Biochemist: The target is a DUF7662 domain-containing protein from Bacillaceae, possibly just one domain of it: MYNGKYYNLHEYLAKKKNEVSRLTLTLSEMEEIVGFKLPQSAYVYPAWWANENKGSHTHARSWLLAGWKTAEVKPGNQVTFFYYGN

The starting design is a 92-residue minibinder: NNSDLPANSPERRRAIRSLRRQIRHVRREMPLHKRKRKALAAAAKSQAAGGHRYKGMTLAQVRRELDQTIEDEEDDRGVLKELQRQLRRLLQ

The predicted pose of the binder on its target:
């Protein structure tokens, strides 16, 4: 269970698996979902979006624990999620 | 996945150059975020003691910005580790 800062994204993606297996979001849409501005690193570094669930990348747990992974990252623009769970 | 690129291919060389640029960029940014955190921490302490507003911000706004900067520093470290991991995989 994810209960961190990005809980709203986790819940959003957990529900979206019933509708789609591929989802592209702009960073602005991400901010609407989470309710706060994303950090500068989300805009600048593709590595911020890496599917790593240890250390300080606790935001990655929000989508990984919902069964999703990032793939097509365009920094400062958009991110694509693919459902890999189940 | 960059680890699937052929050794010595132009694509692999471009990936290595890109990772190295990103590592240099994040390493350049890290001390700036640290300086910002220290300034915000000092501003929060001063305003809590009755001092003037830092850049017109309320104490609550300063504290929120301080918390965000702390998370930016944590994000910097995570990004650097991930970039270094990806670079190591390309160089093996």
């Amino acid at each position: 269970m994810y209960n961190g800062k990005y809980y709203n994204l986790h819940e959003y993606l957990a529900k979206k698996k019933n509708e789609v297996s591929r989802l592209t979001l702009t960073l602005s849409e991400m901010e609407e979902i989470v309710g706060f501005k994303l950090p500068q690193s989300a805009y600048v570094y593709p590595a911020w979006w890496a599917n790593e669930n240890k250390g300080s990348h606790t935001h990655a747990r929000s989508w990984l624990l919902a069964g999703w992974k990032t793939a097509e990252v365009k920094p400062g623009n958009q991110v694509t999620f693919f459902y890999y769970g189940n | 996945n960059n680890s699937d690129l052929p050794a010595n291919s132009p694509e692999r060389r471009r990936a290595i150059r890109s990772l190295r640029r990103q590592i240099r960029h994040v390493r350049r940014e890290m001390p700036l975020h640290k300086r910002k955190r220290k300034a915000l921490a000092a501003a929060a302490k001063s305003q809590a003691a009755g001092g003037h507003r830092y850049k017109g911000m309320t104490l609550a706004q300063v504290r929120r910005e301080l918390d965000q900067t702390i998370e930016d520093e944590e994000d910097d470290r995570g990004v650097l580790k991930e970039l270094q991991r990806q670079l190591r995989r390309l160089l093996q």

Where do they meet?

Structural biologist: The structures here, and every effect on binding, are computational predictions rather than measurements. The site includes the target's helical residues Q40, S41, A47 and W48, along with loop residues such as K5, K37, P39, Y45, A50 and E52.

The binder's first helix sets Q22, H25 and V26 against target Y45, while H33 hydrogen-bonds to target Q40. Along its second helix, E71 pairs with target K5, D75 and V79 meet target W48, and E82 and L83 rest on target A47. Each variant is compared with the working design, meaning the best so far.

Biochemist: What does E65K do in the second helix?

Structural biologist: Predicted affinity is about the same. Neither glutamate nor lysine keeps a steady contact with the target, which probably explains why reversing the charge matters so little. E65 stays.

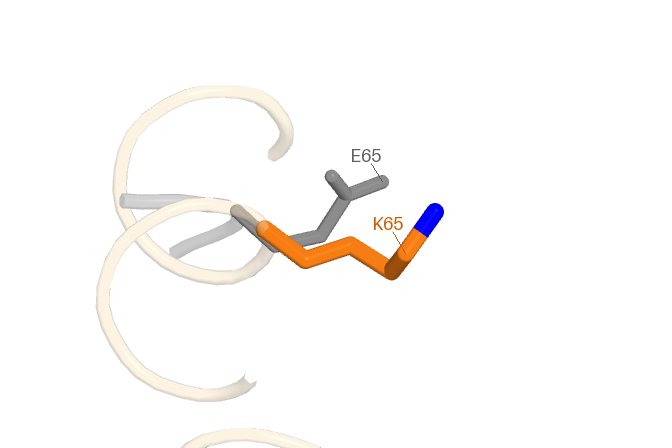
Binder mutation E65K, with the old side chain gray and the new one orange; target residues, blue in these close-ups, are too distant to appear here. Only one of the repeated predictions is pictured each time, with dashes for its possible hydrogen bonds; the description keeps to bonds found in a majority of the models.

Biochemist: And D72A, further along that helix?

Structural biologist: The modelled interface is essentially unchanged. The aspartate only grazes target P39 and Q40, so there seems little to lose when alanine leaves them untouched. The mutation is not carried forward.

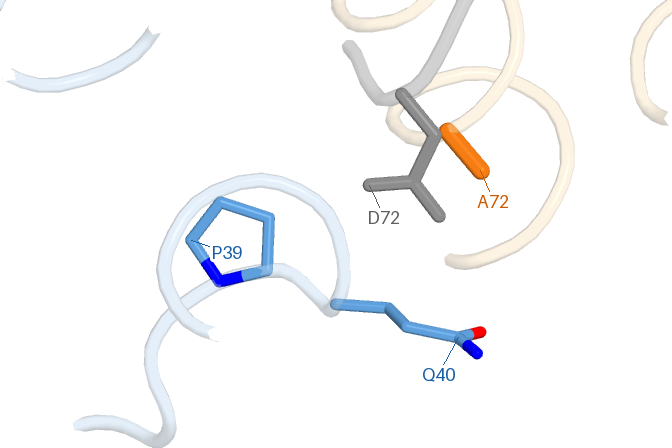
D72A beside target P39 and Q40.

Biochemist: What about V26E together with E74D?

Structural biologist: That variant is predicted to bind more weakly. Binder V26 lies against target Y45 and shares a backbone hydrogen bond with it, whereas E74, on the second helix, has no steady partner. The variant cannot be placed reliably on the target. A carboxylate may be a poor substitute for valine beside an aromatic ring, but this pair alone cannot assign the blame.

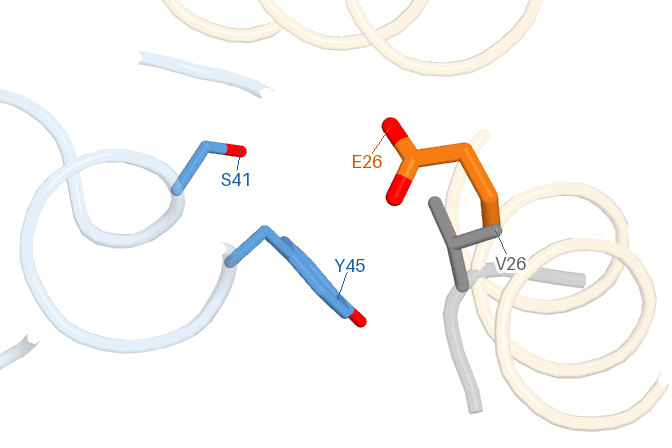
V26E with target S41 and Y45.

Biochemist: How does V26W fare?

Structural biologist: It is expected to reduce affinity. Valine's contact with target Y45 gives way to an uncertain binding arrangement. Tryptophan is also hydrophobic but much larger, so the space beside the tyrosine may be limited.

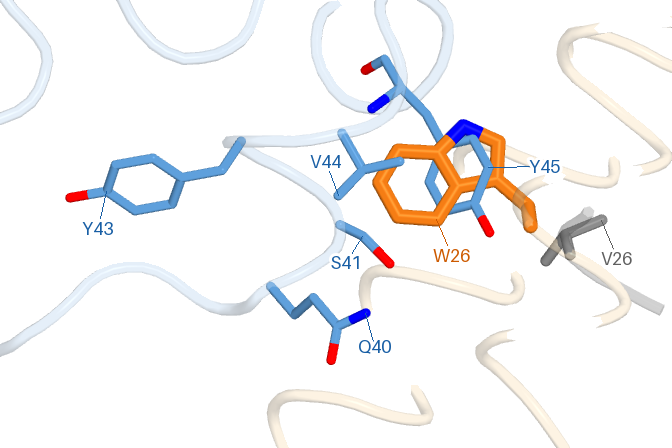
V26W laid onto the working design's pose, with target Q40, S41, Y43, V44 and Y45.

Biochemist: And E74D by itself?

Structural biologist: Predicted affinity hardly moves, and neither acid holds on to the target. That points to V26E as the likely cause of the loss in the earlier pair. The starting sequence remains the working design.

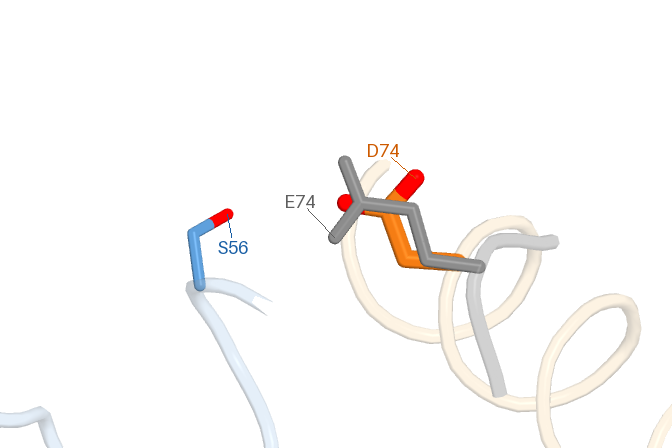
E74D near target S56.

Biochemist: What happens with V26R?

Structural biologist: The modelled interface deteriorates, and arginine has no dependable placement from which to read contacts. With an acid, a base and a large aromatic all disfavored, I infer that target Y45 is best matched here by something compact and nonpolar.

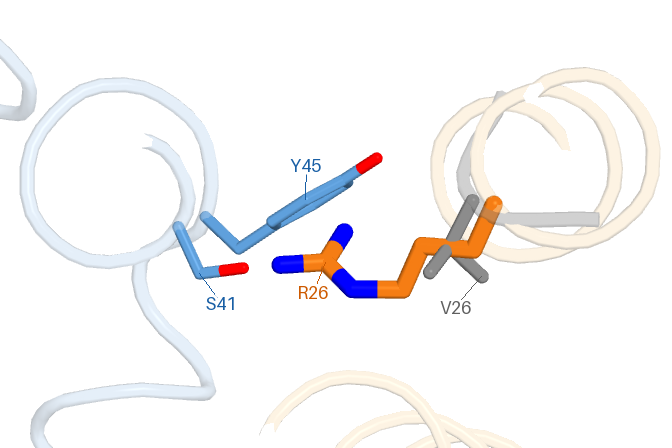
V26R superimposed on the working design's pose, beside target S41 and Y45.

Biochemist: What about E29I, a turn along the first helix?

Structural biologist: Predicted affinity is lower. The glutamate only brushes target Q40 and Y45, yet with isoleucine the binder's position becomes uncertain. Such light contacts don't explain the loss.

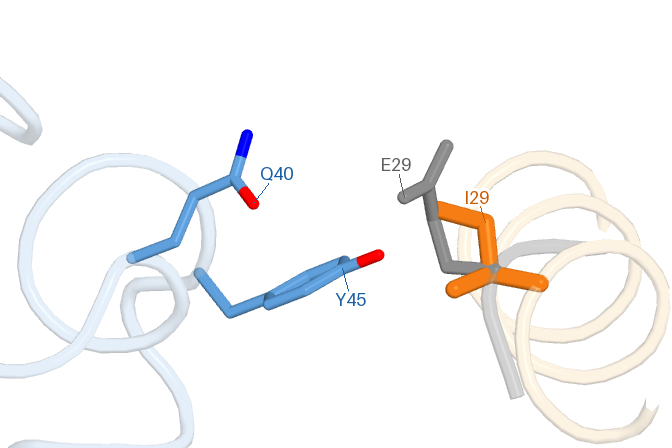
E29I with target Q40 and Y45.

Biochemist: How about V79L in the second helix?

Structural biologist: It is predicted to bind more weakly. Binder V79 nestles against target Y45 and W48, and the leucine variant finds no convincing fit. Leucine keeps the hydrophobic character but reaches further and branches differently, which suggests that shape matters against these rings.

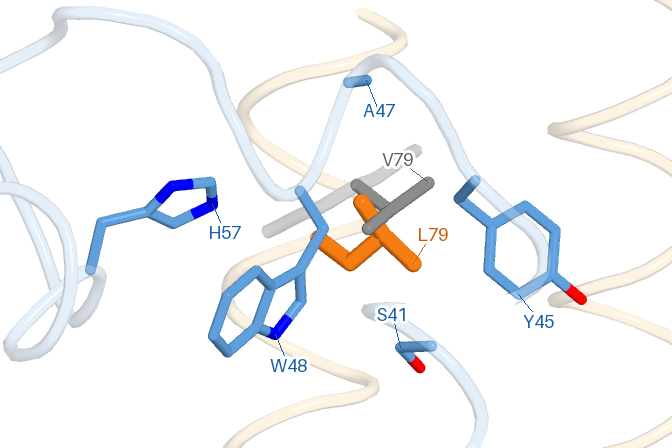
V79L among target S41, Y45, A47, W48 and H57.

Biochemist: What does D75F do, a turn earlier?

Structural biologist: This mutation is expected to reduce affinity. The aspartate sits against target P39 and W48 and hydrogen-bonds to the tryptophan. Phenylalanine cannot make that bond and may crowd the site, although the complex is too uncertain to show what it touches.

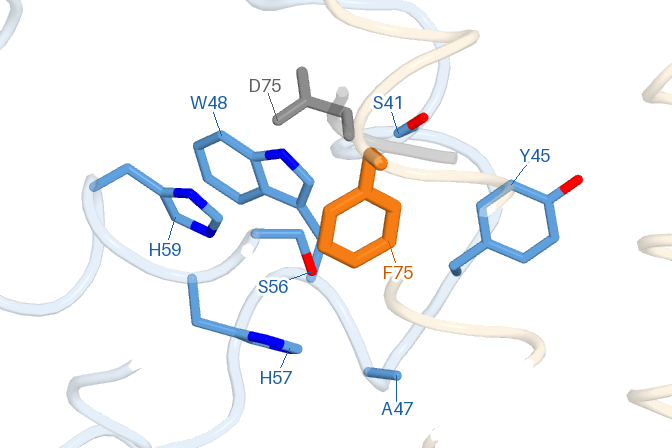
D75F with target residues including S41, Y45, W48 and H57.

Biochemist: And E29D combined with E82K?

Structural biologist: The modelled interface deteriorates. The pair shortens binder E29, at the fringe of target Q40 and Y45, and reverses the charge of binder E82, which lies on target A47 and A50. No reliable arrangement emerges, and either mutation could be responsible.

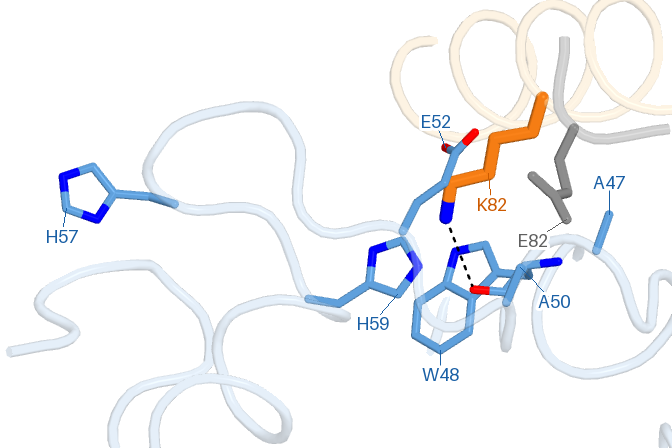
E82K with target residues including A47, A50, E52 and H57.

Biochemist: What comes of E29M?

Structural biologist: Predicted affinity is lower, and the binder's placement is again unclear. Methionine is flexible and roughly as long as glutamate, so length alone appears insufficient. The acid may matter, though its faint contact with target Q40 and Y45 doesn't reveal how.

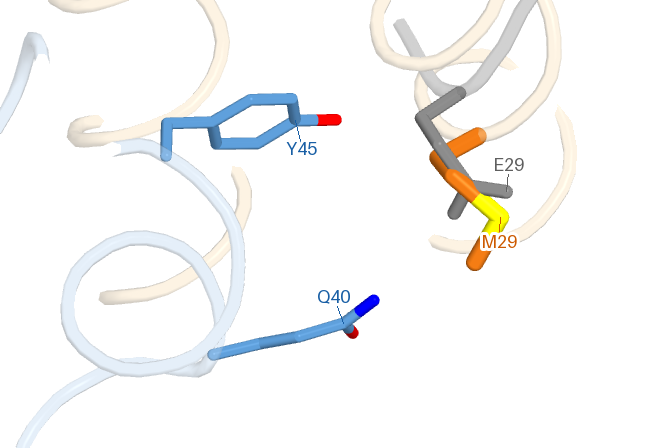
E29M beside target Q40 and Y45.

Biochemist: How does E74L compare?

Structural biologist: It is predicted to bind about as tightly as the working design, which is still the starting sequence. Leucine, like glutamate, finds no lasting partner on the target, so the added hydrophobic surface apparently goes unused.

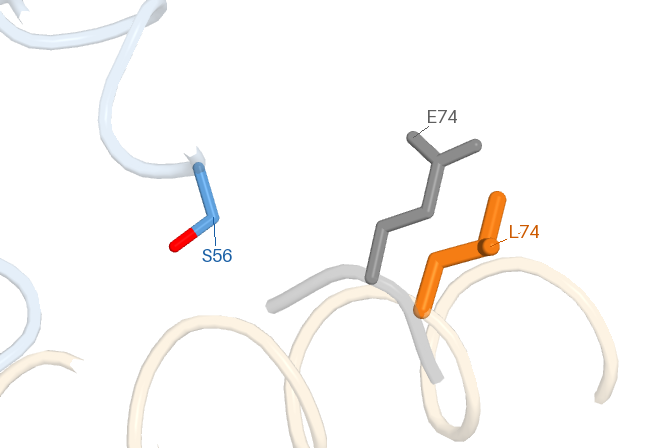
E74L near target S56.

Biochemist: What about E71N in the second helix?

Structural biologist: This variant is predicted to bind more tightly, and it becomes the working design. The glutamate lies against target K5 in a salt bridge, while asparagine scarcely reaches that lysine. The gains appear elsewhere: binder D75 hydrogen-bonds to target S41, binder V79 gains a backbone hydrogen bond with target H57, and binder E82 meets target E52. Perhaps the shorter, neutral side chain lets the helix settle in a way that outweighs the lost salt bridge.

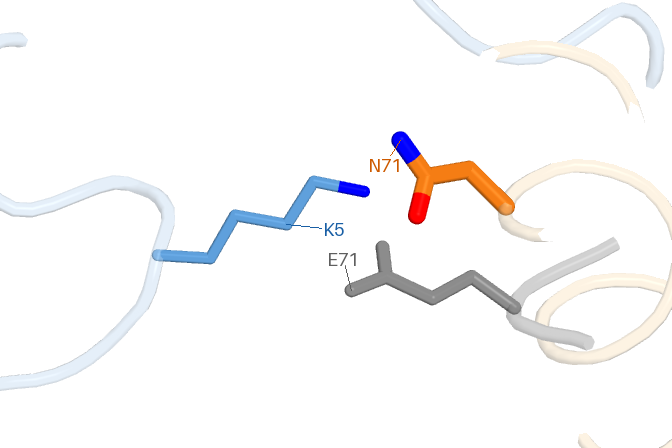
E71N with target K5.

Biochemist: On that background, what do D72S and D75W do together?

Structural biologist: Predicted affinity is far lower. In the working design, binder D72 now hydrogen-bonds to the backbone of target Q40, while binder D75 touches target P39 and hydrogen-bonds to S41 and W48. The variant has no trustworthy placement. Crowding by tryptophan would fit the D75F result, but D72S may contribute too. Both aspartates stay.

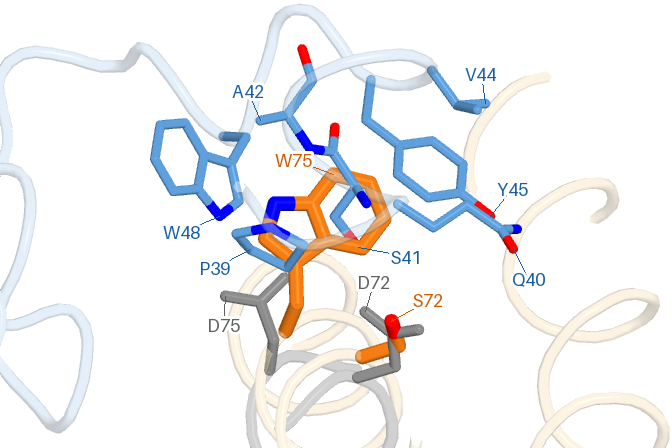
D75W and D72S laid onto the working design's pose, with target residues including P39, Q40, S41 and W48.

Biochemist: And H25S with E82V, one on each helix?

Structural biologist: The modelled interface improves, and both join E71N in the working design. Serine preserves the histidine's hydrogen bond and close contact with target Y45. Binder E82 lies against target H57 and the like-charged E52, whereas valine rests on target A47 and H57. Binder V79 loses its backbone hydrogen bond with that histidine. Relief of charge repulsion is a plausible reason for the gain, but neither mutation is seen alone, so neither can take the credit.

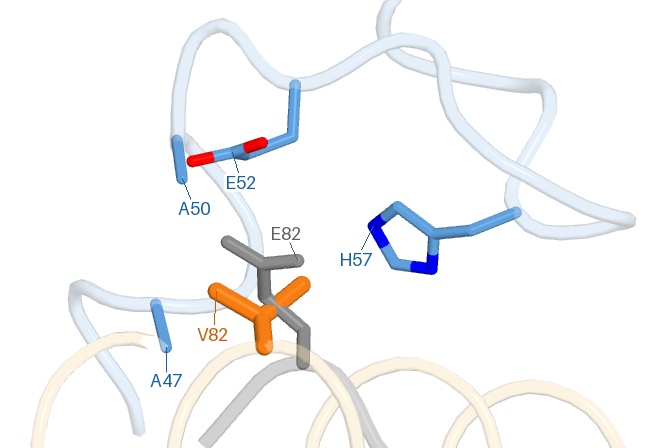
E82V among target A47, A50, E52 and H57.

Biochemist: What is the effect of E29L?

Structural biologist: It is predicted to bind far more weakly. Leucine presses against target Y45, which glutamate only skims, but the binder shifts on the target. That local contact may come at the expense of the wider fit. Every variant replacing E29 has fared worse, and the glutamate stays.

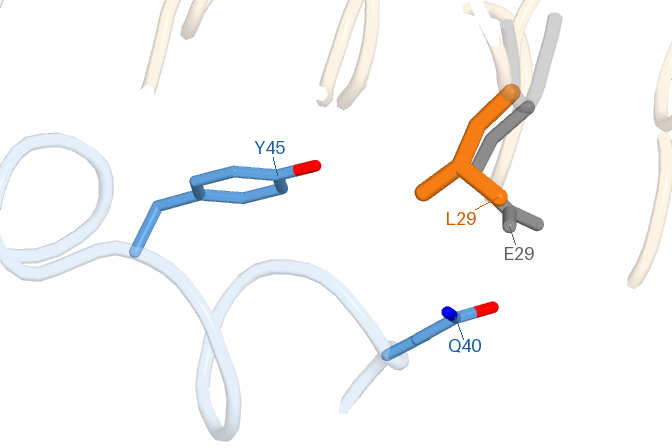
E29L with target Q40 and Y45.

Biochemist: What does D75G do?

Structural biologist: It is expected to enhance affinity greatly, and it enters the working design. Aspartate's contact with target P39 and hydrogen bond to W48 give way to glycine's slight touch on P39, S41 and W48. Nearby, binder N71 now lies against target P39 and hydrogen-bonds to the backbone of K37, and binder E74 forms a salt bridge with target K5. A salt bridge between binder R89 and target E52 is lost.

Glycine usually costs helix stability, but removing the side chain may let this helix sit closer to the target. That reading also fits the losses in the variants with phenylalanine or tryptophan here.

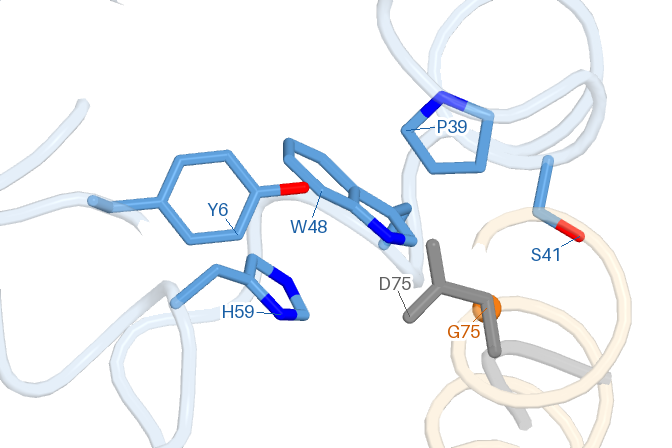
D75G with target Y6, P39, S41, W48 and H59.

Biochemist: How does D72F fare?

Structural biologist: The modelled interface deteriorates sharply, so D72 stays. Phenylalanine leans on target P39 but gives up aspartate's hydrogen bond to the backbone of Q40. Binder Q68 and N71 also lose their bonds to the target backbone, at L38 and K37 respectively. The ring may pry this stretch away. Alanine was tolerated earlier, but it is small, and the starting design had no such hydrogen bond at position 72 to lose.

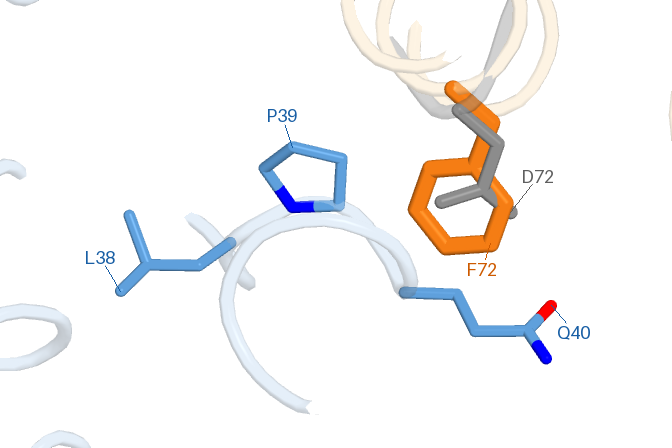
D72F beside target L38, P39 and Q40.

Biochemist: Which design ranks highest overall?

Structural biologist: The one carrying H25S, E71N, D75G and E82V. It has a confidently modelled interface and is predicted to bind far more tightly than the start. Its sequence is: NNSDLPANSPERRRAIRSLRRQIRSVRREMPLHKRKRKALAAAAKSQAAGGHRYKGMTLAQVRRELDQTINDEEGDRGVLKVLQRQLRRLLQ

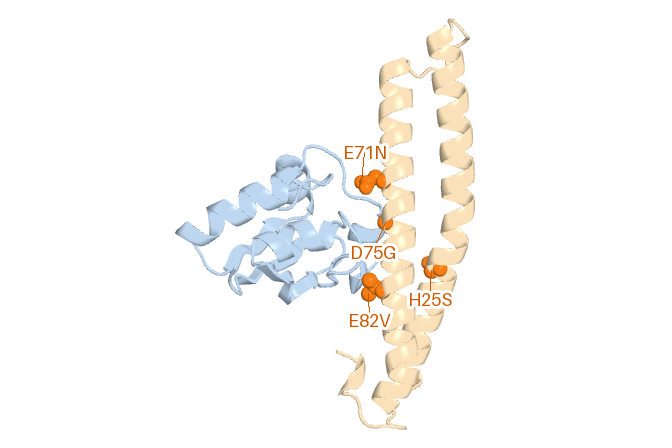
The whole final complex, with the target pale blue, the binder pale orange and the side chains that differ from the start as orange spheres.

Biochemist: So what does this target want from a binder?

Structural biologist: The predictions favor compact side chains around target Y45, A47 and W48. On the binder's first helix, Q22 and V26 lie against the tyrosine and S25 hydrogen-bonds to it. On the second, V79 fits against target S41, Y45, A47 and W48, while V82 and L83 add nonpolar cover for A47.

They also favor glycine at binder position 75, with polar neighbors that reach the target's backbone: Q68 to L38, N71 to K37 and D72 to Q40. Binder D76 hydrogen-bonds to target S41. Complementary charges flank this region, with binder E74 facing target K5 and binder R85 facing target E52, although several of these supporting positions are never varied.

On the binder, the predictions argue against aromatic bulk at 72 or 75, large or charged residues at 26, and even leucine at 79. They favor keeping glutamate at 29, for reasons the contacts leave unclear, and, more tentatively, avoiding an acid at 82 beside target E52.